User: How does a nanobody grip a surface made largely of alanine, glycine and proline? This site on a rhodanese domain-containing protein from Actinomycetes has few charged groups to pair with.

The target sequence is: MPDIASVVAQARAGIVRVTADELAARLAAGAWVIDIRPVDRREAAGHIPGAVVVDRLVLEWRLDPTSAHRMRPGPALTDEVYVVCNEGYSSSLAARDLSALGFTRAGDLIDGFDGWRGAGLPVVAEPTRYVR

The starting nanobody is: QVQLVESGGGLVQAGDSLTLSCAASGRTSSIIVVGWFRQHPGKEREFVASIWWVNDSTYYADSVKGRFTISRDDVKNMVYLQMNSLKPEDTAVYYCAALAAVDDEDYYGPYKYWGQGTQVTVSS

This is the structural model for those sequences.
């Protein structure tokens, strides 16, 4: 019988997963970091500097470069795109969905925002960019 | 706004060293990361090195690791790229770029602010 753990494991087999230190290096090199956390979590815990906040519910429409609803500017299908949630589970599903949409370098952050903070990396109160 | 001005490019021979400088001005307190990128003739810009403003953490492309060193002077708001053991393959226009916290709908990619570029030519 399928369960959520097996669905997440299968999603992870098809994406790139990075640690917090690796994500900091990729961000500094120009990769897109997409924060899908809800507003209450972001306001309580803060933000990754340089990350773009996009609501999970509209993620695909904002990132698809052919969508009339795309964020401008947004990543090309060949850009590195890393999704961040709180603990690194829902982001794996989101990255799988972006991969299915044609993003050839989609991935997520191992342990999510909790992992970023646990590594002692910088956190800022306000988002660098918020996409409605 | 942040303004960036590169200097220090030029013509050198393979094996030589060269230092590039990037002067940052304007709202420099908003800077998160400053990076060096380069563009080879007929190719897209590629990442070279970056330095994280808050803690001076540095990152390098594999092709330059061990040869190039990025550093900054926080008093002067200067970022430096020390390029050692230069190769003809390092020939490119080098750009300084900044990722900064801005309230701006025209935010382009992770790095919004770019210098004009400085040519580095390494002859064999």
């Amino acid at each position: 019988m399928p369960d959520i753990a097996s669905v997440v494991a299968q999603a992870r087999a098809g994406i790139v997963r990075v640690t917090a230190d690796e994500l900091a290096a990729r961000l500094a090199a120009g990769a897109w970091v997409i924060d899908i956390r809800p507003v209450d979590r972001r306001e309580a815990a803060g933000h990754i500097p340089g990350a773009v906040v996009v609501d999970r519910l509209v993620l695909e429409w904002r990132l698809d470069p052919t969508s009339a609803h795309r964020m401008r500017p947004g990543p090309a299908l060949t850009d590195e795109v890393y999704v961040v949630c709180n603990e690194g589970y829902s982001s794996s599903l989101a990255a799988r969905d972006l991969s299915a949409l044609g993003f050839t370098r989609a991935g997520d952050l191992i342990d999510g925002f909790d992992g970023w903070r646990g590594a002692g990396l910088p956190v800022v109160a306000e988002p660098t960019r918020y996409v409605r | 706004q942040v303004q960036l001005v590169e200097s220090g490019g030029g013509l050198v021979q393979a094996g030589d060293s060269l230092t590039l400088s990037c002067a940052a001005s304007g709202r420099t307190s908003s800077i998160i990361v400053v990076g060096w990128f380069r563009q080879h003739p007929g190719k897209e810009r590629e990442f070279v090195a970056s330095i994280w403003w808050v803690n001076d953490s540095t990152y390098y492309a594999d092709s330059v690791k061990g040869r190039f060193t990025i550093s900054r002077d926080d008093v002067k708001n200067m970022v430096y790229l020390q390029m050692n053991s230069l190769k003809p393959e390092d020939t490119a226009v080098y750009y300084c770029a900044a990722l900064a916290a801005v309230d701006d709908e025209d935010y382009y990619g992770p790095y919004k602010y770019w210098g004009q570029g400085t040519q580095v030519t390494v002859s064999s």

Advisor: Such a surface offers small nonpolar patches and backbone groups, so the challenge is to fit it closely without burying unpaired polar atoms. All structures and binding effects here are computed, not measured. Numbering runs sequentially along each chain, with no antibody scheme. Each design is one edit to the parent sequence, the best nanobody so far.

User: In CDR3, Leu99 rests against the target's Gly50. What does L99G do?

Advisor: The design is expected to be a much weaker binder. Its placement is too uncertain to read contacts from, but removing the side chain probably leaves a gap and loosens the loop.

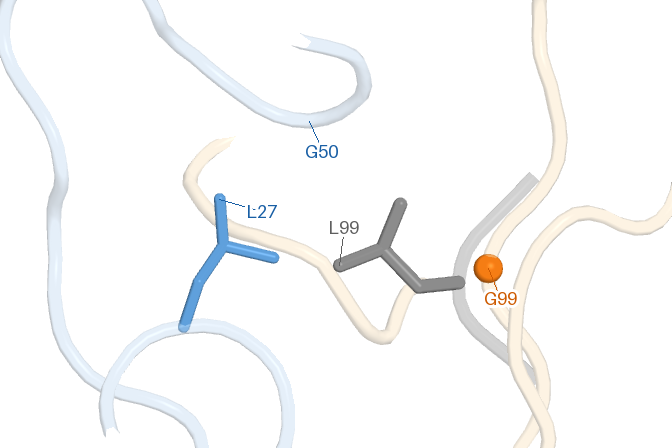
L99G is overlaid on the parent's pose near target Leu27 and Gly50, with the old side chain gray, the new residue orange and the target blue. Only one of the repeated predictions is pictured each time, with dashes for its possible hydrogen bonds; some don't hold up in repeat predictions, and the text doesn't count them.

User: What about L99I, with an isomer of the leucine that meets target Gly50?

Advisor: It is about as likely to bind, by the model, and the parent stays. Isoleucine only grazes target Leu27 and Gly50, so nonpolar bulk may matter more than the exact contact.

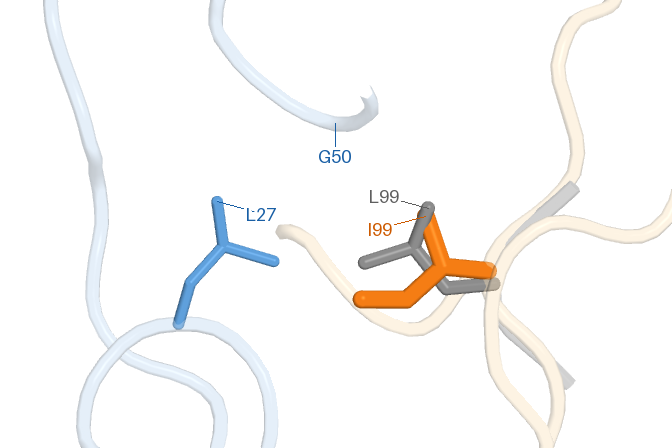
L99I is shown with target Leu27 and Gly50.

User: And L99N, putting an amide in place of that leucine by target Gly50?

Advisor: A much weaker binder is expected, with no reliable pose. Asparagine is near leucine in size, which suggests that polarity is the trouble.

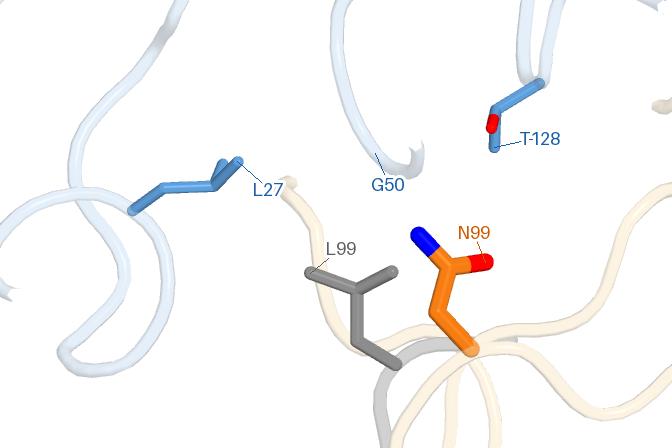
L99N is shown with target Leu27, Gly50 and Thr128.

User: Further along CDR3, Gly109 brushes the target's Trp32 and Pro73. How does G109N fare?

Advisor: The model makes it less likely to bind. Asparagine does lie against target Trp32, but the touch on Pro73 is gone. An amide may gain too little on that ring to repay the water it sheds.

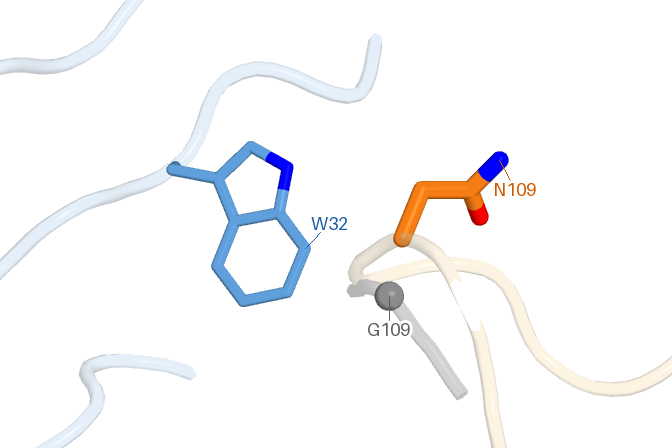
G109N is shown with target Trp32.

User: Ile32 in the nanobody's CDR1 sits against target Pro49. What happens with I32L?

Advisor: Predicted binding is about the same, so isoleucine stays. Leucine meets target Pro49 too, and the proline ring apparently accepts either branching pattern.

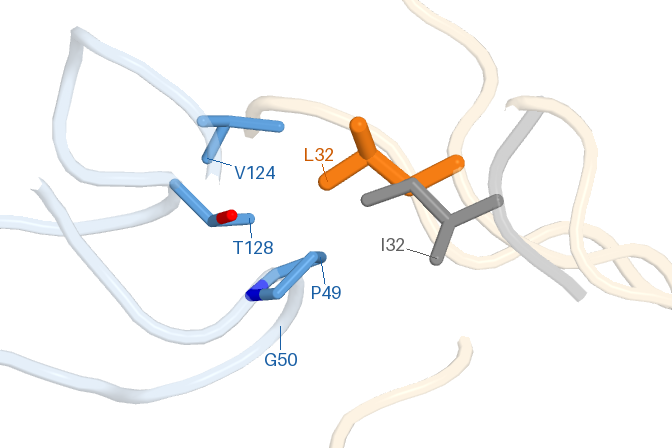
I32L is shown with target Pro49, Gly50, Val124 and Thr128.

User: Tyr59 in CDR2 covers Ala24 and Ala25 on a target helix. What does Y59L give?

Advisor: It is expected to be a weaker binder, and its position on the target is uncertain. A branched chain probably cannot cover those alanines as a flat ring does.

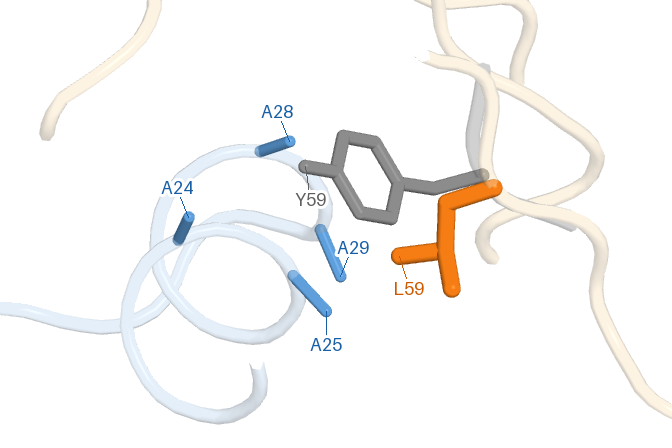
Y59L is shown with target Ala24, Ala25, Ala28 and Ala29.

User: How about L99R, bringing a positive charge where leucine touches target Gly50?

Advisor: This design is far less likely to bind, by the model. No dependable pose emerges. The site has no acidic residue to pair with arginine, whose length and charge likely suit the spot poorly.

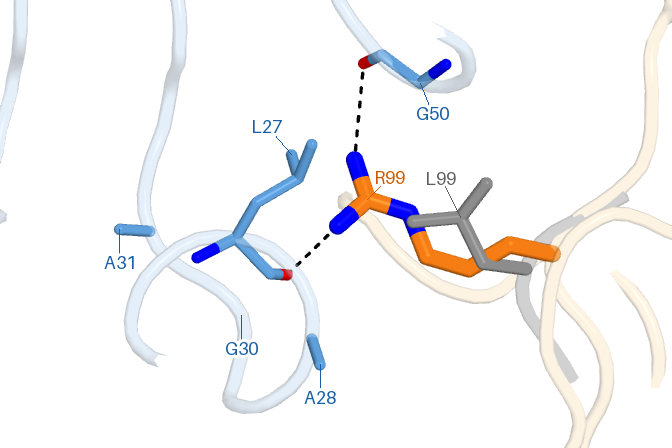
L99R is shown with target Leu27, Ala28, Gly30, Ala31 and Gly50.

User: Y59D puts an acid in place of the ring over target Ala24 and Ala25. What follows?

Advisor: Expect a much weaker binder. The model cannot place it with confidence. Aspartate presumably loses the ring's coverage while offering a charge that methyl groups cannot satisfy.

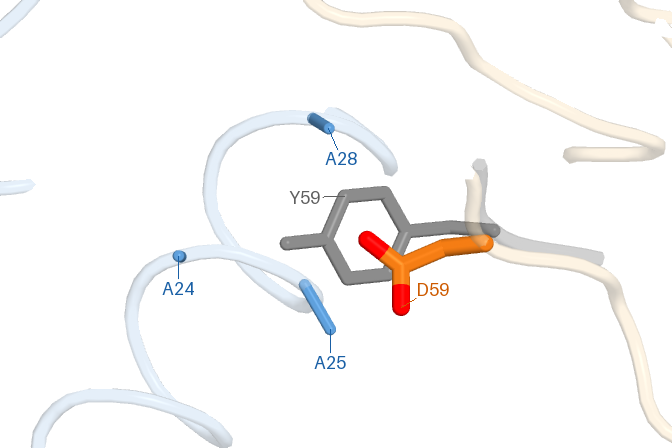
Y59D is shown with target Ala24, Ala25 and Ala28.

User: Trp52 in the nanobody's CDR2 contacts target Leu27, Pro49, Trp116 and Pro122. What about W52F?

Advisor: Its likelihood of binding is essentially unchanged, by the model, and tryptophan stays. Phenylalanine keeps target Leu27 and Pro122 but loses Pro49 and Trp116. A smaller aromatic ring seems to do the essential work.

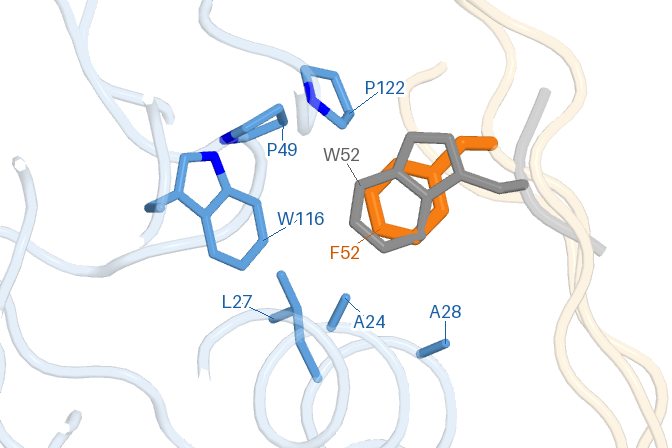
W52F is shown with target Ala24, Leu27, Ala28, Pro49, Trp116 and Pro122.

User: And Y59M, replacing the tyrosine on target Ala24 and Ala25 with a flexible nonpolar chain?

Advisor: That design is expected to be a far weaker binder. Its pose is unresolved, but as with leucine, nonpolar character alone appears insufficient.

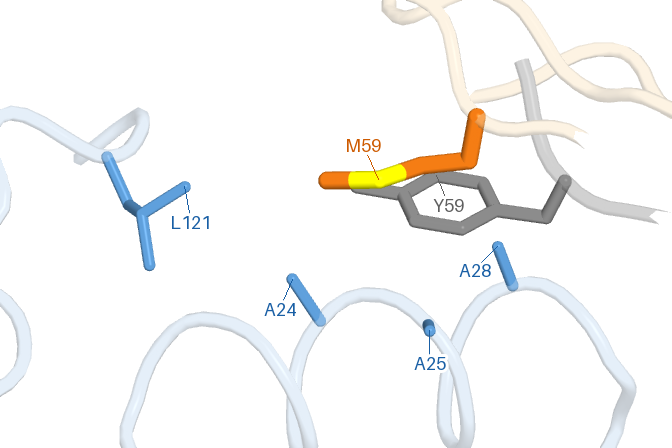
Y59M is shown with target Ala24, Ala25, Ala28 and Leu121.

User: The nanobody's Ser50, in CDR2, lightly touches target Ala28. What does S50D do?

Advisor: By the model, it is much less likely to bind. There is no trustworthy pose to inspect. Aspartate may crowd the target helix and bury a charge where a small hydroxyl fits.

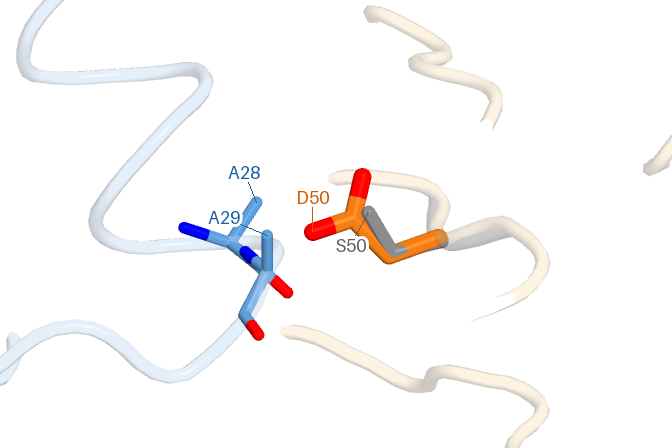
S50D is overlaid on the parent's pose near target Ala28 and Ala29.

User: What about Y59N, with a neutral amide where tyrosine meets target Ala24 and Ala25?

Advisor: A weaker binder is expected, again without a settled pose. Leucine and asparagine cost less than methionine and aspartate, an order that polarity does not explain. All of them lack the ring, the likeliest common cause.

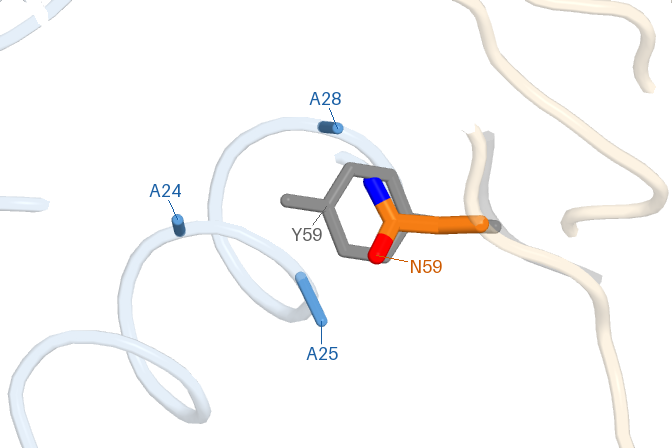
Y59N is shown with target Ala24, Ala25 and Ala28.

User: Lys112 in CDR3 has no consistent contact with the target. How does K112N fare?

Advisor: It is expected to be a stronger binder and becomes the parent sequence. Asparagine makes no lasting contact either, but the nanobody's Ala101 now meets target Thr128. The effect may come through loop shape or charge, though the contacts do not establish a cause.

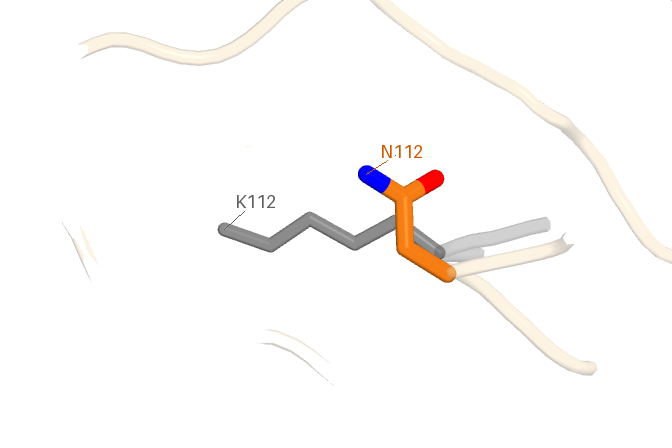
K112N is shown, with no target residue close enough to draw.

User: Asp104 in CDR3 just grazes target Tyr130. What does D104N do to the parent carrying K112N?

Advisor: The design is no more or less likely to bind, by the model, so aspartate stays. Asparagine has no regular target contact, and the nanobody's Tyr107 leaves target Pro73. The charge here seems to matter little.

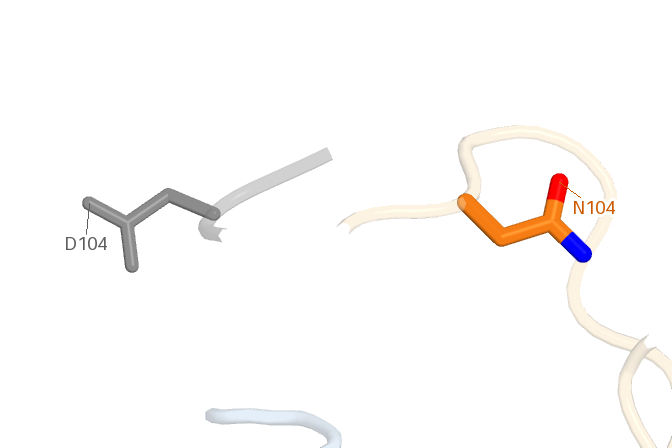
D104N is shown with the parent overlaid on the new pose and no target residue close enough to draw.

User: And G109M, where the nanobody's glycine skims target Trp32 and Pro73?

Advisor: This one is expected to be a much stronger binder, and the parent sequence now carries both K112N and G109M. Methionine lies against target Trp32 and Pro73. Its long nonpolar chain probably suits those rings better than asparagine's short amide, although asparagine was tried before K112N.

Other contacts shift too. The nanobody's Glu105 now rests on target Arg129 and Tyr130 and hydrogen bonds to the latter's backbone. Meanwhile its Ile32 and Ala101 leave target Thr128, and its Tyr107 leaves target Pro73.

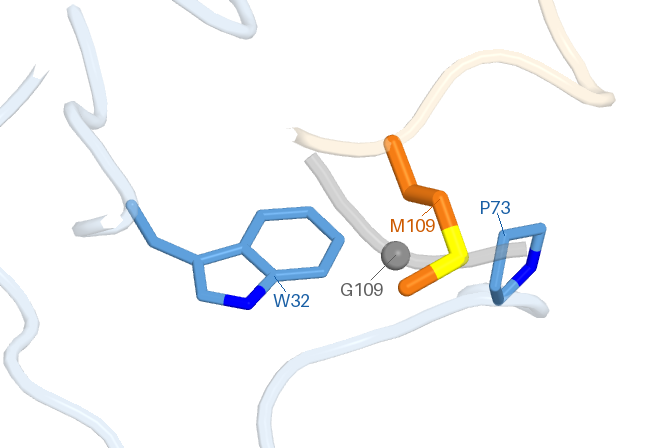
G109M is shown with target Trp32 and Pro73.

User: Val54 in CDR2 leans on target Pro122. What happens with V54S?

Advisor: The design is expected to be a similar binder, and valine stays. Serine only brushes target Pro122, so this contact probably contributes little.

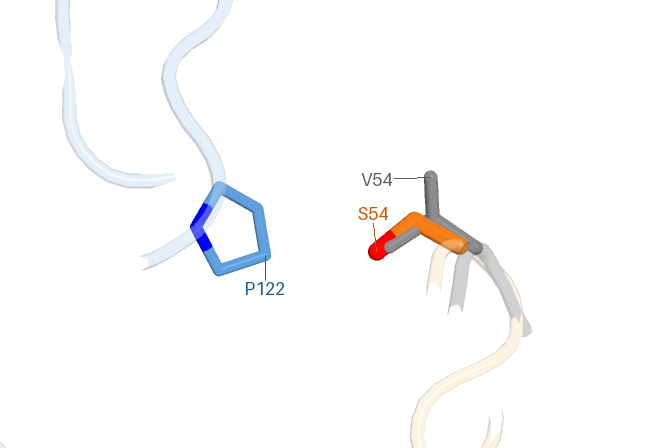
V54S is shown with target Pro122.

User: Val102 in CDR3 makes no persistent target contact. What about V102I?

Advisor: The model finds it about equally likely to bind, and the parent is kept. Isoleucine also stays clear of the target, which may explain the indifference. The nanobody's Glu105 stops packing against target Tyr130, at no evident cost.

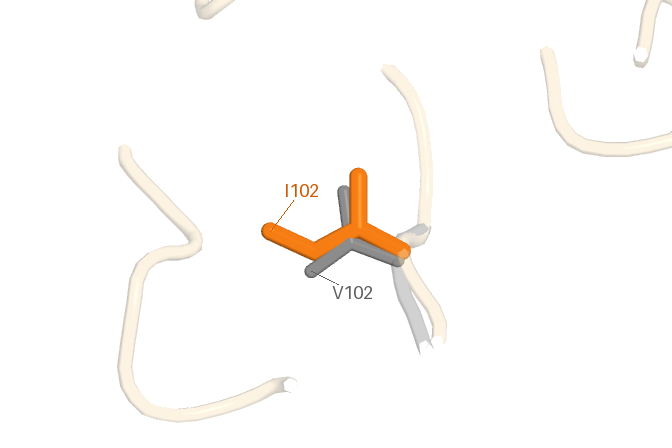
V102I is shown, with no target residue close enough to draw.

User: Which design comes out best overall?

Advisor: The one with K112N and G109M. It is expected to be a much stronger binder than the start, and its interface is modelled with confidence.

Its sequence is: QVQLVESGGGLVQAGDSLTLSCAASGRTSSIIVVGWFRQHPGKEREFVASIWWVNDSTYYADSVKGRFTISRDDVKNMVYLQMNSLKPEDTAVYYCAALAAVDDEDYYMPYNYWGQGTQVTVSS

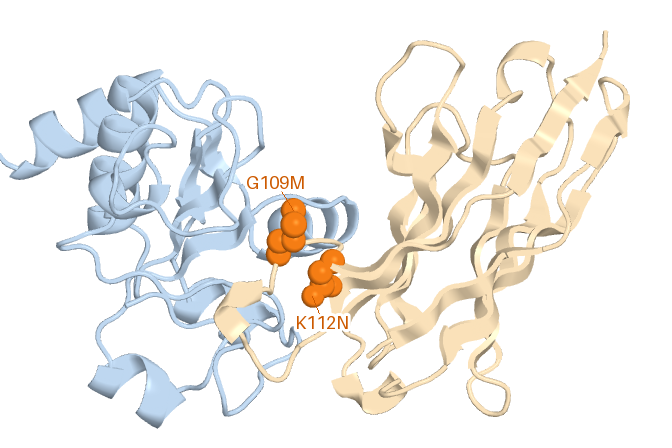
The final complex shows the target in pale blue and the nanobody in pale orange, with the side chains of K112N and G109M as orange spheres.

User: What does this target want from a binder?

Advisor: The predictions favor nonpolar cover over its small residues and rings, with hydrogen bonds to its backbone. In CDR2, they favor Tyr59 lying across target Ala24, Ala25 and Ala28, and an aromatic ring at position 52 against target Leu27 and Pro122. The nanobody's small Ser50 hydrogen bonds to the backbone of target Ala28.

In CDR3, they favor methionine at 109 on target Trp32 and Pro73, and asparagine over lysine at 112. Position 99 does best with leucine or isoleucine, perhaps as structural support, since it is not among the final interface's main contacts.

Several unedited nanobody residues also carry the modelled interface. Tyr111 hydrogen bonds to the backbone of target Ala28, and Pro110 rests on target Gly30 and Trp32. Tyr108 hydrogen bonds to the backbone of target Gly50, while the backbones of Glu105, Asp106 and Tyr108 engage target Arg129.

Nanobody positions 32, 54, 102 and 104 tolerate the modest edits tried. The predictions argue against glycine, asparagine or arginine at 99, aspartate at 50, asparagine at 109, and giving up the ring at 59.